# Reshaping a minibinder for a dodecin domain-containing protein

A single tryptophan, the only one in the target, sits on a strand of this dodecin domain-containing protein. A lysine, two arginines and a tyrosine lie nearby, and an adjoining helix completes the site for an 84-residue helical minibinder. All structures and binding effects described here are computed predictions, not experimental measurements.

Target sequence: MVQKVSEIVGISPQSFAKAAENAVAEAGKTIRGMKWARISDLEMELDGSKVKTYRTTVRIYFDVER

Starting binder: SNIKKMAKYQAELFELAENDPELKKILRELLDKREEHFRKGGDAEEAEKIFDKAIEKAKDNPEFVKVMKKLKDVAIKQVEELNQ

Computed backbone of the complex, before any changes:
């Protein structure tokens, strides 16, 4: 069994959790056999003292199927 | 999707731990140990022990523990699927 890892940044004006969901949803469009996801980074884009967007970077582990 | 929930629950835990360095440390240690355990193809019993140890350390924060248990549940299901 061979596994691959991809990193995807999800973005949301709502929350890190929604950004994380967005990252996995986007990855699922092209990646089959996703098995594990680890948040590797949480970042915010600011507008003054307000959060403009949340950014969640997710490491996705998946099987290479043949 | 279990993978989507897995990422969601991790983000919720980071948010709950935002102003609590001890909870943040517990979460990072949990995720590091789980990632290593996953990479070596470890079994569900070891995954459960890793989660249970982290949950015990965080037991004074019931809201954090609640989300940790949700993450545990999805993670154990994923490990069990891999062992089939």
């Amino acid at each position: 069994m061979v596994q691959k890892v991809s990193e995807i940044v999800g973005i949301s004006p709502q929350s890190f959790a929604k950004a994380a969901e967005n990252a996995v949803a986007e990855a699922g469009k092209t990646i089959r056999g996703m098995k594990w996801a680890r948040i590797s980074d949480l970042e915010m884009e600011l507008d003054g003292s307000k959060v403009k967007t949340y950014r969640t970077t997710v490491r996705i582990y998946f099987d290479v199927e043949r | 999707s279990n993978i989507k929930k897995m990422a969601k629950y991790q983000a919720e835990l980071f948010e709950l731990a935002e102003n609590d360095p001890e909870l943040k440390k517990i979460l990072r240690e949990l995720l590091d140990k789980r990632e290593e355990h996953f990479r070596k193809g470890g079994d569900a019993e070891e995954a459960e022990k890793i989660f249970d140890k982290a949950i015990e350390k965080a037991k004074d924060n019931p809201e954090f523990v609640k989300v940790m248990k949700k993450l545990k549940d999805v993670a154990i299901k994923q490990v069990e699927e891999l062992n089939q």

The binder's first helix lies against the target's helix and strands, its second meets the region around target Trp36, Arg38 and Tyr61, and its fourth reaches target Lys35. Each round applies a few swaps to the best design so far, called the working design.

## Round 1: Isoleucine in place of Ala11, tyrosine in place of Phe38

Binder Ala11, in helix 1, rests on target Phe16 and Ala17. Phe38, in helix 2, touches target Gln3, Lys35, Trp36 and Tyr61. The predicted result of the two swaps is no net effect on binding, and neither is kept.

Ile11 retains both partners, while Tyr38 loses target Trp36. Elsewhere, helix 1 gives up some packing and a hydrogen bond as binder Phe51 and Leu71 reach Trp36, so gains and losses may cancel.

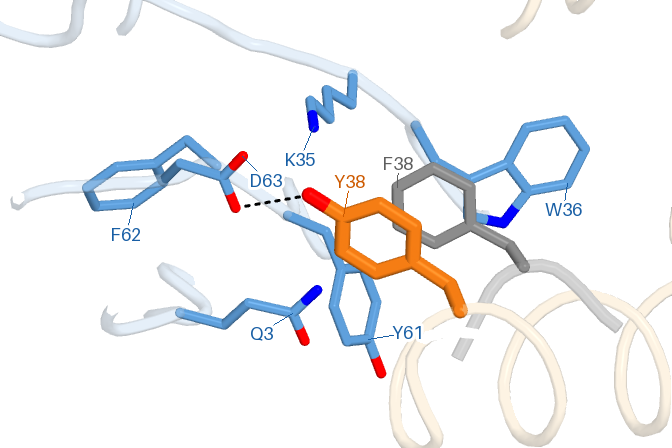
Tyrosine in place of Phe38 near target Gln3, Lys35, Trp36 and Tyr61, with the old side chain gray, the new one orange and target residues blue. These views use one predicted model apiece and draw its polar contacts as dashes; only those that persist from model to model count as bonds in the text.

## Round 2: Leucine in place of Ile3, methionine in place of Gln10

In helix 1, Ile3 nestles among target Val24, Met34, Lys35 and Trp36, while Gln10 hydrogen-bonds to the backbone of target Ala37 and Ile39. With these swaps, predicted binding comes out far weaker than for the working design.

No reliable bound arrangement emerges. Methionine lacks glutamine's amide, so lost backbone bonds are a plausible cause, although leucine's different branching may contribute.

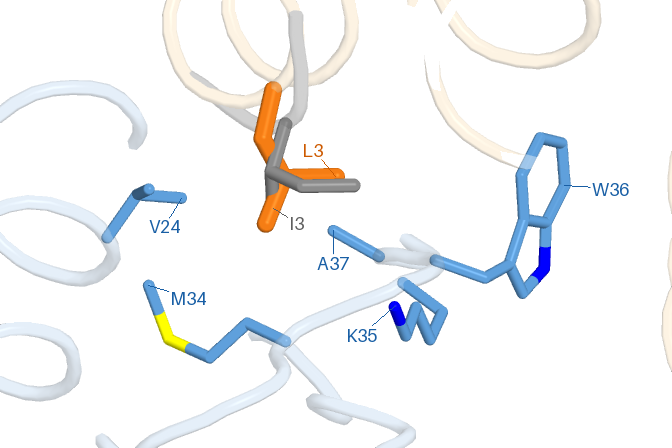
Leucine in place of Ile3, near target Val24, Met34, Lys35 and Trp36.

## Round 3: Tryptophan in place of Ala7, tyrosine in place of Glu35

Binder Ala7 touches target Ala20. Glu35, in helix 2, forms salt bridges with target Arg38 and Arg59 and a hydrogen bond with Tyr61. If the binder takes both aromatic residues, it is expected to bind far less strongly.

The variant cannot be placed with confidence. Tryptophan probably crowds a close approach between helices, and tyrosine removes the charge that complements the arginines.

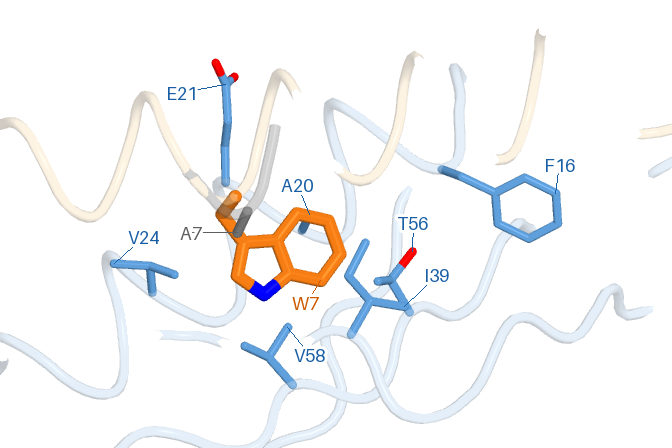
Tryptophan in place of Ala7, laid onto the earlier design's pose near target Ala20, Val24, Ile39 and Val58.

## Round 4: Leucine in place of Gln10, serine in place of Glu15

Both original residues hydrogen-bond to the target backbone, Gln10 at Ala37 and Ile39, and Glu15 at Phe16. What follows from replacing them is a large predicted impairment.

The binder's position becomes uncertain. Leucine's side chain cannot hydrogen-bond and serine may be too short, so helix 1 probably loses two anchors together.

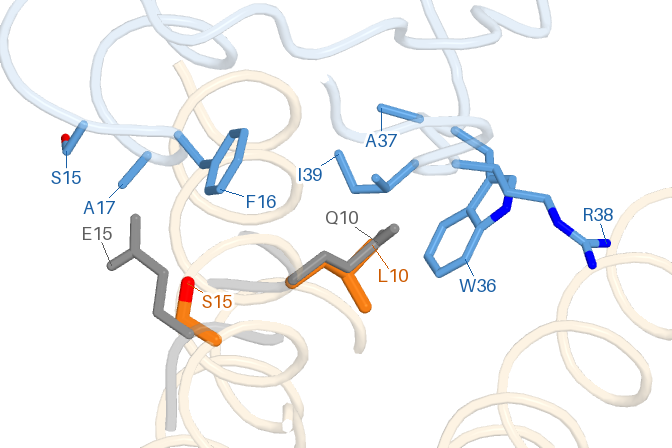
Leucine in place of Gln10 and serine in place of Glu15, near target Phe16, Ala37 and Ile39.

## Round 5: Glycine in place of Ala7, glutamine in place of Ala11, methionine in place of Phe38

The two binder alanines face the target helix, and Phe38 lies against target Trp36 and Tyr61. With all three swaps, modelled binding comes out far weaker.

There is no dependable complex to inspect. Glycine may destabilize helix 1, glutamine brings a polar group to a nonpolar contact, and methionine gives up aromatic packing. Any of these could matter.

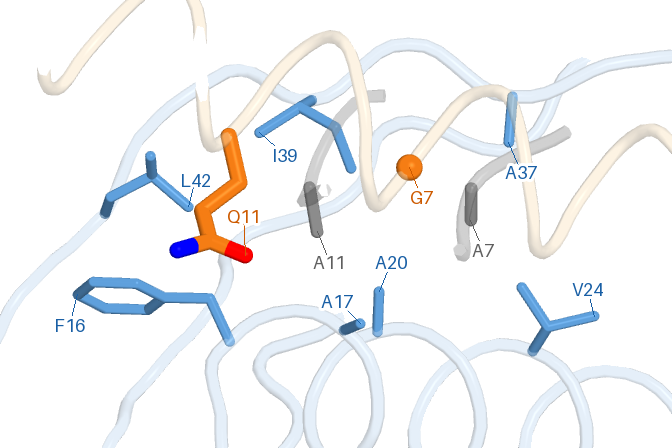
Glutamine in place of Ala11 and glycine in place of Ala7, near target Phe16, Ala17 and Ala20.

## Round 6: Aspartate in place of Glu15, tyrosine in place of Leu31

Binder Glu15 reaches the backbone of target Phe16, and Leu31, in helix 2, leans on target Arg38. Edited this way, the binder is predicted to bind far less strongly.

Its placement is unresolved. Aspartate keeps the charge but is one carbon shorter and may miss the backbone, while tyrosine may be too bulky beside the arginine.

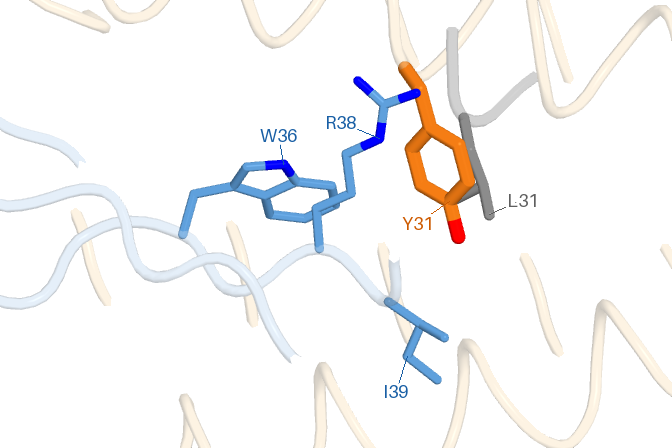
Tyrosine in place of Leu31, near target Trp36, Arg38 and Ile39.

## Round 7: Arginine in place of Lys8, tyrosine in place of Phe38, serine in place of Gln78

Binder Lys8 touches target Glu21, Phe38 sits by target Gln3 and Trp36, and Gln78, in helix 4, meets target Lys35. The computed effect on binding is roughly neutral, so the starting binder remains the working design.

Arg8 gains a salt bridge to target Glu21, Tyr38 a hydrogen bond to target Gln3, and Ser78 one to the target's Lys35 backbone. Such polar contacts compete with water, which may explain the lack of benefit.

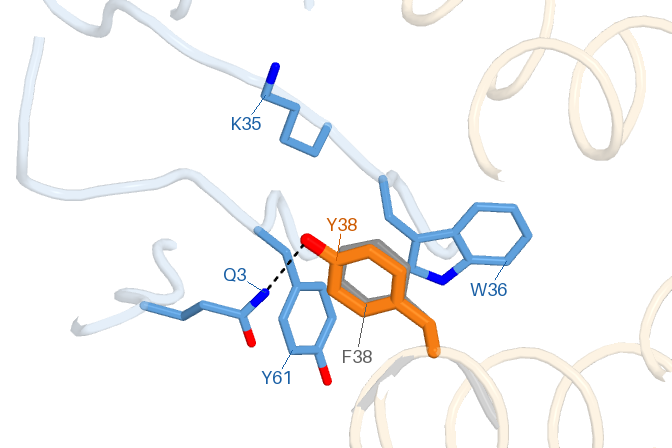
Tyrosine in place of Phe38, near target Gln3, Lys35, Trp36 and Tyr61.

## Round 8: Histidine in place of Arg34, tyrosine in place of Phe38

Arg34 and Phe38, one turn apart in helix 2, both touch target Trp36. With this pair of swaps, predicted binding comes out stronger, and both enter the working design.

His34 stays against the tryptophan, and Tyr38 hydrogen-bonds to target Gln3. Binder Lys8 gains a salt bridge to target Glu21, Glu15 a bond to the target's Ala17 backbone, and Ala75 contact with Trp36, though packing against target Lys35 recedes. Since Tyr38 also appears in two neutral rounds, histidine or the combination may be responsible, but neither swap is tested alone.

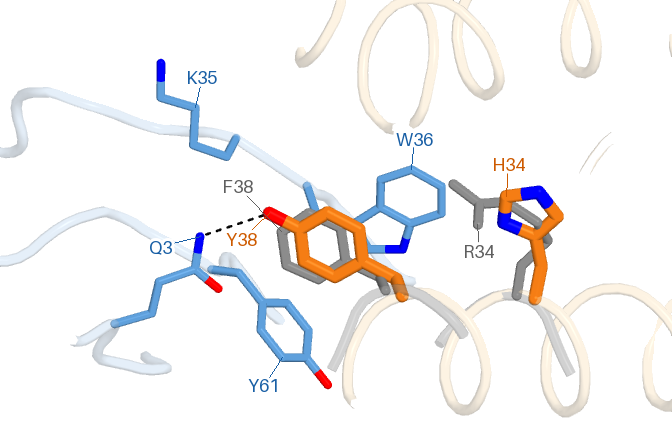
Tyrosine in place of Phe38 and histidine in place of Arg34, near target Gln3, Trp36 and Tyr61.

## Round 9: Asparagine in place of Lys8, tyrosine in place of Glu81

In the working design, Lys8 forms a salt bridge with target Glu21, and Glu81, in helix 4, forms one with target Lys35. If both are replaced, the binder is expected to bind less strongly.

Asn8 hydrogen-bonds to target Glu21 and the Ala17 backbone, while Tyr81 only grazes Lys35. The new bonds apparently do not repay the loss of two charge pairs.

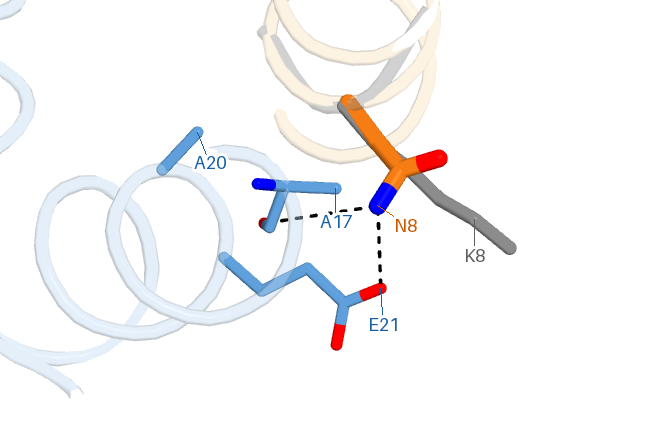
Asparagine in place of Lys8, near target Ala17, Ala20 and Glu21.

## Round 10: Leucine in place of Glu15, tyrosine in place of Glu35

Binder Glu15 bonds to the backbone of target Phe16 and Ala17, while Glu35 engages target Arg38, Arg59 and Tyr61. Severe impairment of predicted binding follows these swaps.

Leu15 still touches target Phe16, and Tyr35 lies against target Trp36 and Tyr61, but the glutamates' hydrogen bonds and salt bridges are gone. Packing seems a poor substitute for those polar contacts.

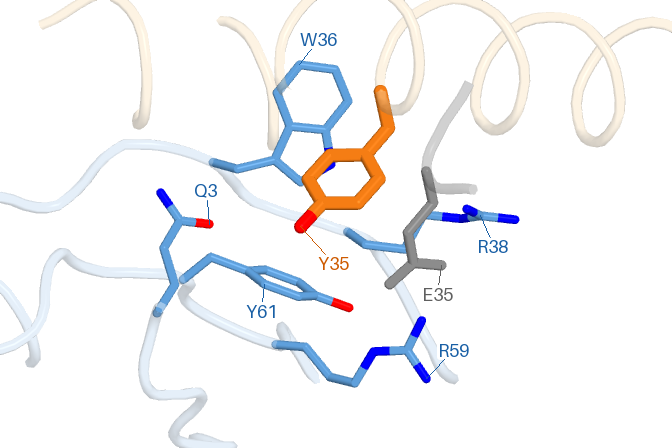
Tyrosine in place of Glu35, near target Trp36, Arg38, Arg59 and Tyr61.

## Round 11: Histidine in place of Ile3, asparagine in place of Leu31, glycine in place of Asp32

Binder Ile3 covers the patch around target Val24 and Met34. Leu31 presses against target Arg38, and Asp32 pairs with its charge. With these swaps, computed binding comes out far weaker.

No trustworthy complex results. Likely causes include making two nonpolar contacts polar, removing a salt bridge, and loosening helix 2 with glycine.

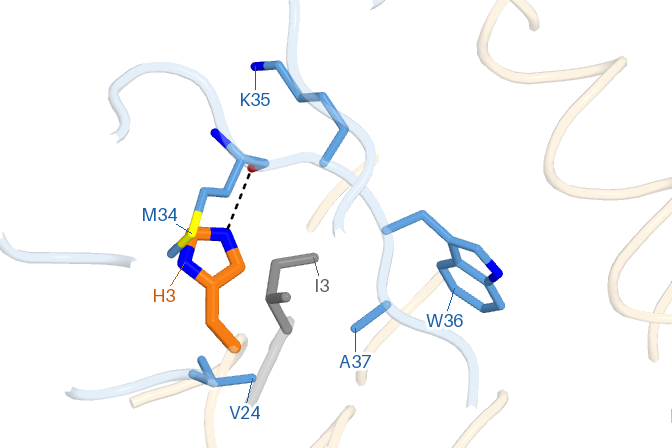
Histidine in place of Ile3, near target Val24, Met34 and Trp36.

## Round 12: Proline in place of Lys4, arginine in place of Ala11

Binder Lys4 lies along target Glu21 and Val24, and Ala11 against target Phe16 and Ala17. A binder carrying both swaps is predicted to bind far less strongly.

Its contacts cannot be assigned reliably. Proline may distort the start of helix 1, and arginine may force a large charged group into a nonpolar space.

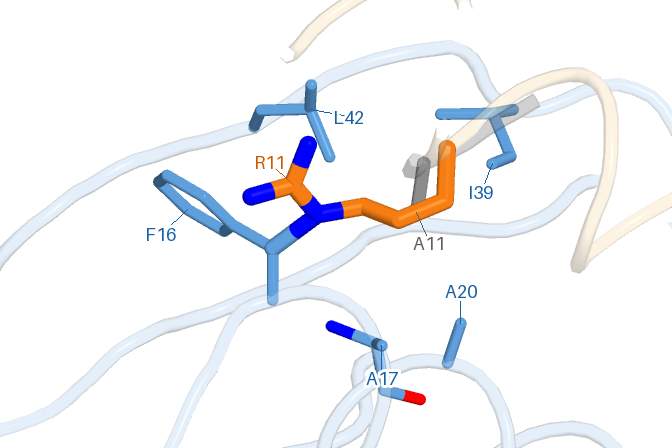
Arginine in place of Ala11, near target Phe16, Ala17 and Ile39.

## Round 13: Alanine in place of Arg39, arginine in place of Glu81

Binder Arg39, in helix 2, touches and hydrogen-bonds to target Tyr61, while Glu81 pairs with target Lys35. The modelled consequence of changing both is impaired binding.

Neither new residue holds a lasting target contact. Alanine is probably too short, and arginine may be repelled by the lysine.

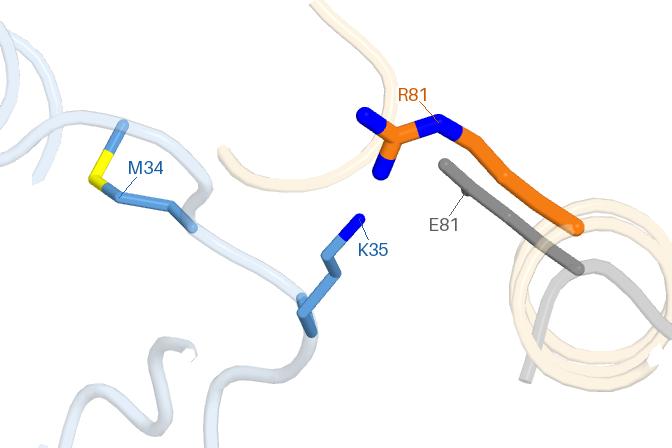
Arginine in place of Glu81, near target Met34 and Lys35.

## Round 14: Isoleucine in place of Lys4, methionine in place of Leu31, threonine in place of His34

Binder Lys4 touches target Glu21 and Val24, Leu31 meets target Arg38, and His34 meets target Trp36. With these swaps, predicted binding comes out stronger, and all three are carried forward.

Ile4 keeps lysine's partners and adds target Ala25. Met31 stays on the arginine, Thr34 only brushes the tryptophan, and binder Lys8 loses its salt bridge. Better nonpolar coverage of the target helix is a reasonable explanation, although the three contributions cannot be separated.

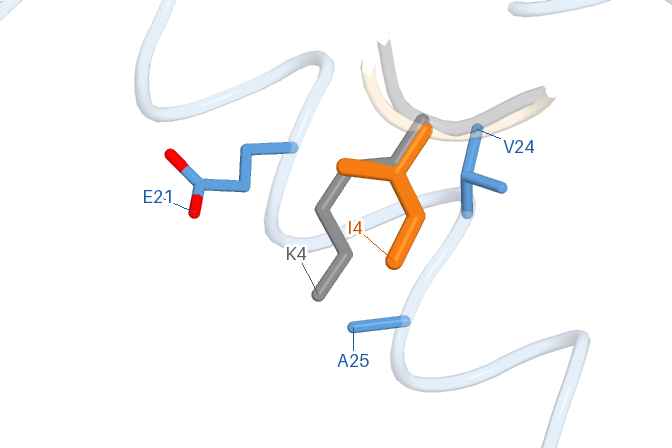
Isoleucine in place of Lys4, near target Glu21, Val24 and Ala25.

## Round 15: Valine in place of Ala11, histidine in place of Arg28

Binder Ala11 contacts target Phe16 and Ala17, while Arg28, in helix 2, scarcely reaches target Arg38. If both are swapped, the binder is expected to bind less strongly.

Val11 adds target Ile39, and His28 makes no persistent contact. Binder Lys8 regains its salt bridge, but Ile4 loses target Ala25, Ala7 loses target Val58, and Glu15 loses a backbone bond. Valine may be nudging helix 1 out of position, though the larger isoleucine is tolerated in round 1.

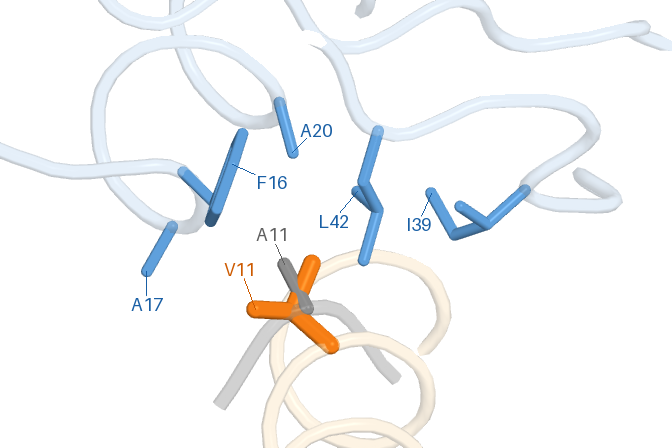
Valine in place of Ala11, near target Phe16, Ala17 and Ile39.

## Round 16: Threonine in place of Gln10, asparagine in place of Glu35, phenylalanine in place of Leu82

Binder Gln10 bonds to the target strand's backbone, Glu35 pairs with target Arg38 and Arg59, and Leu82, in helix 4, touches target Lys35. What follows from these swaps is a steep fall in predicted binding.

Thr10 touches target Ile39 without the backbone bonds. Asn35 hydrogen-bonds to target Trp36 but forms no salt bridges, and Phe82 shifts to target Met1. Losing both polar anchors probably dominates.

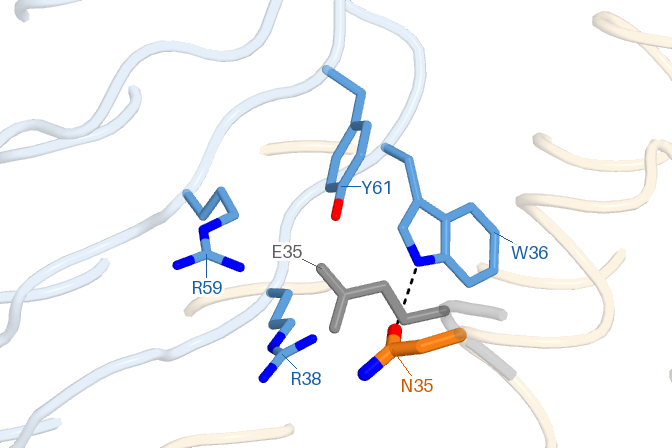
Asparagine in place of Glu35, near target Trp36, Arg38, Arg59 and Tyr61.

## Round 17: Phenylalanine in place of Ala7, methionine in place of Lys8, aspartate in place of Met31

Binder Ala7 now rests on target Val58, Lys8 skims the target helix, and Met31 lies along target Arg38. With these swaps, modelled binding comes out far weaker.

No convincing placement is found. Phenylalanine may overfill the space at position 7, and aspartate, despite its complementary charge, may sacrifice packing along the arginine.

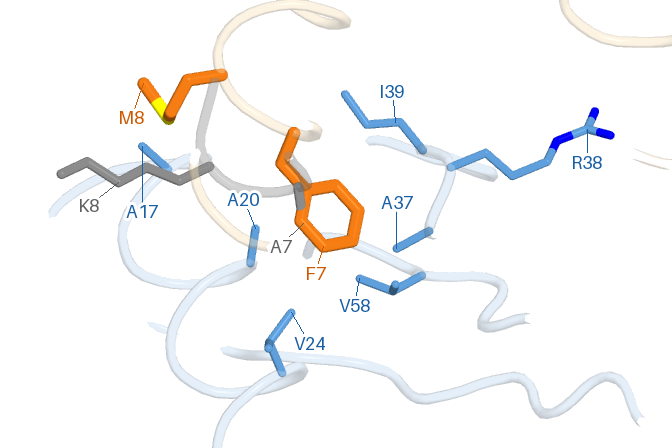
Phenylalanine in place of Ala7 and methionine in place of Lys8, near target Ala17, Ala20, Val24 and Val58.

## Round 18: Tryptophan in place of both Ala11 and Thr34

Binder Ala11 sits against target Phe16 and Ala17, and Thr34 lightly touches target Trp36. Given two tryptophans here, the binder is predicted to bind far less strongly.

The bound geometry is too uncertain to interpret, but crowding by one or both rings is plausible.

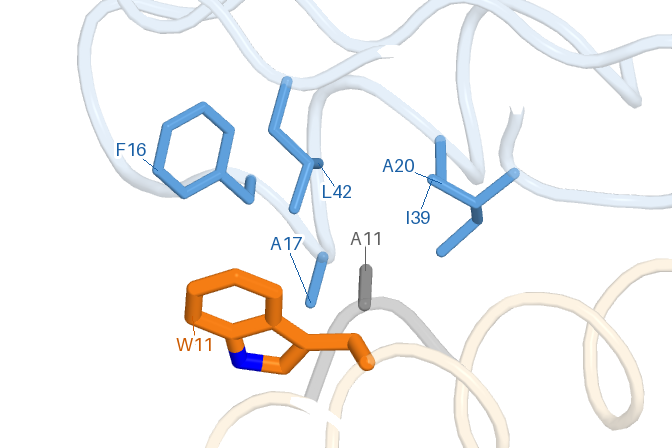
Tryptophan in place of Ala11, near target Phe16, Ala17, Ile39 and Leu42.

## The design with Ile4, Met31, Thr34 and Tyr38

The best design overall is that of round 14, which is predicted to bind far better than the start. It has isoleucine in place of Lys4, methionine in place of Leu31, threonine in place of Arg34 and tyrosine in place of Phe38.

Final binder: SNIIKMAKYQAELFELAENDPELKKILRELMDKTEEHYRKGGDAEEAEKIFDKAIEKAKDNPEFVKVMKKLKDVAIKQVEELNQ

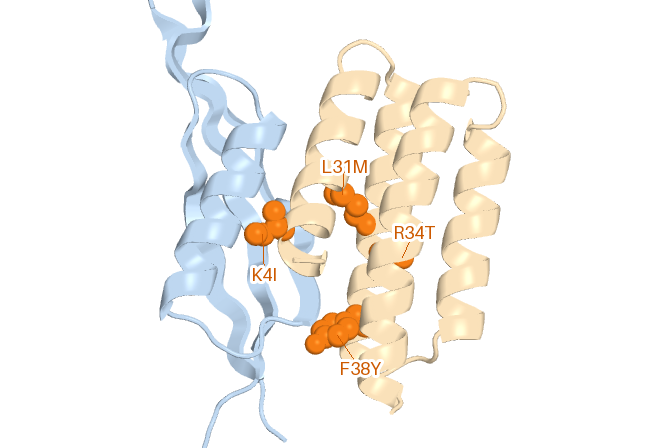
The final complex, with the target pale blue, the binder pale orange and side chains that differ from the start as orange spheres.

## What this target asks of a binder

In helix 1, the predictions favor nonpolar side chains at positions 3 and 4, around target Val24, and alanine at positions 7 and 11. They also favor Gln10 and Glu15, which have the length and polarity to bond to the target backbone.

In helix 2, they favor Glu35 facing target Arg38, Arg59 and Tyr61, supported by Asp32, Arg39 and leucine or methionine at position 31. An aromatic residue at position 38 joins helix 4 in covering target Trp36, while position 34 accepts several side chains.

Because the swaps always come in groups, these preferences remain inferences. The predictions argue against aromatic bulk at positions 7 and 11, glycine or proline in the contacting helices, loss of the negative charge at position 81 and, most consistently, replacement of the polar anchors at positions 10, 15 and 35.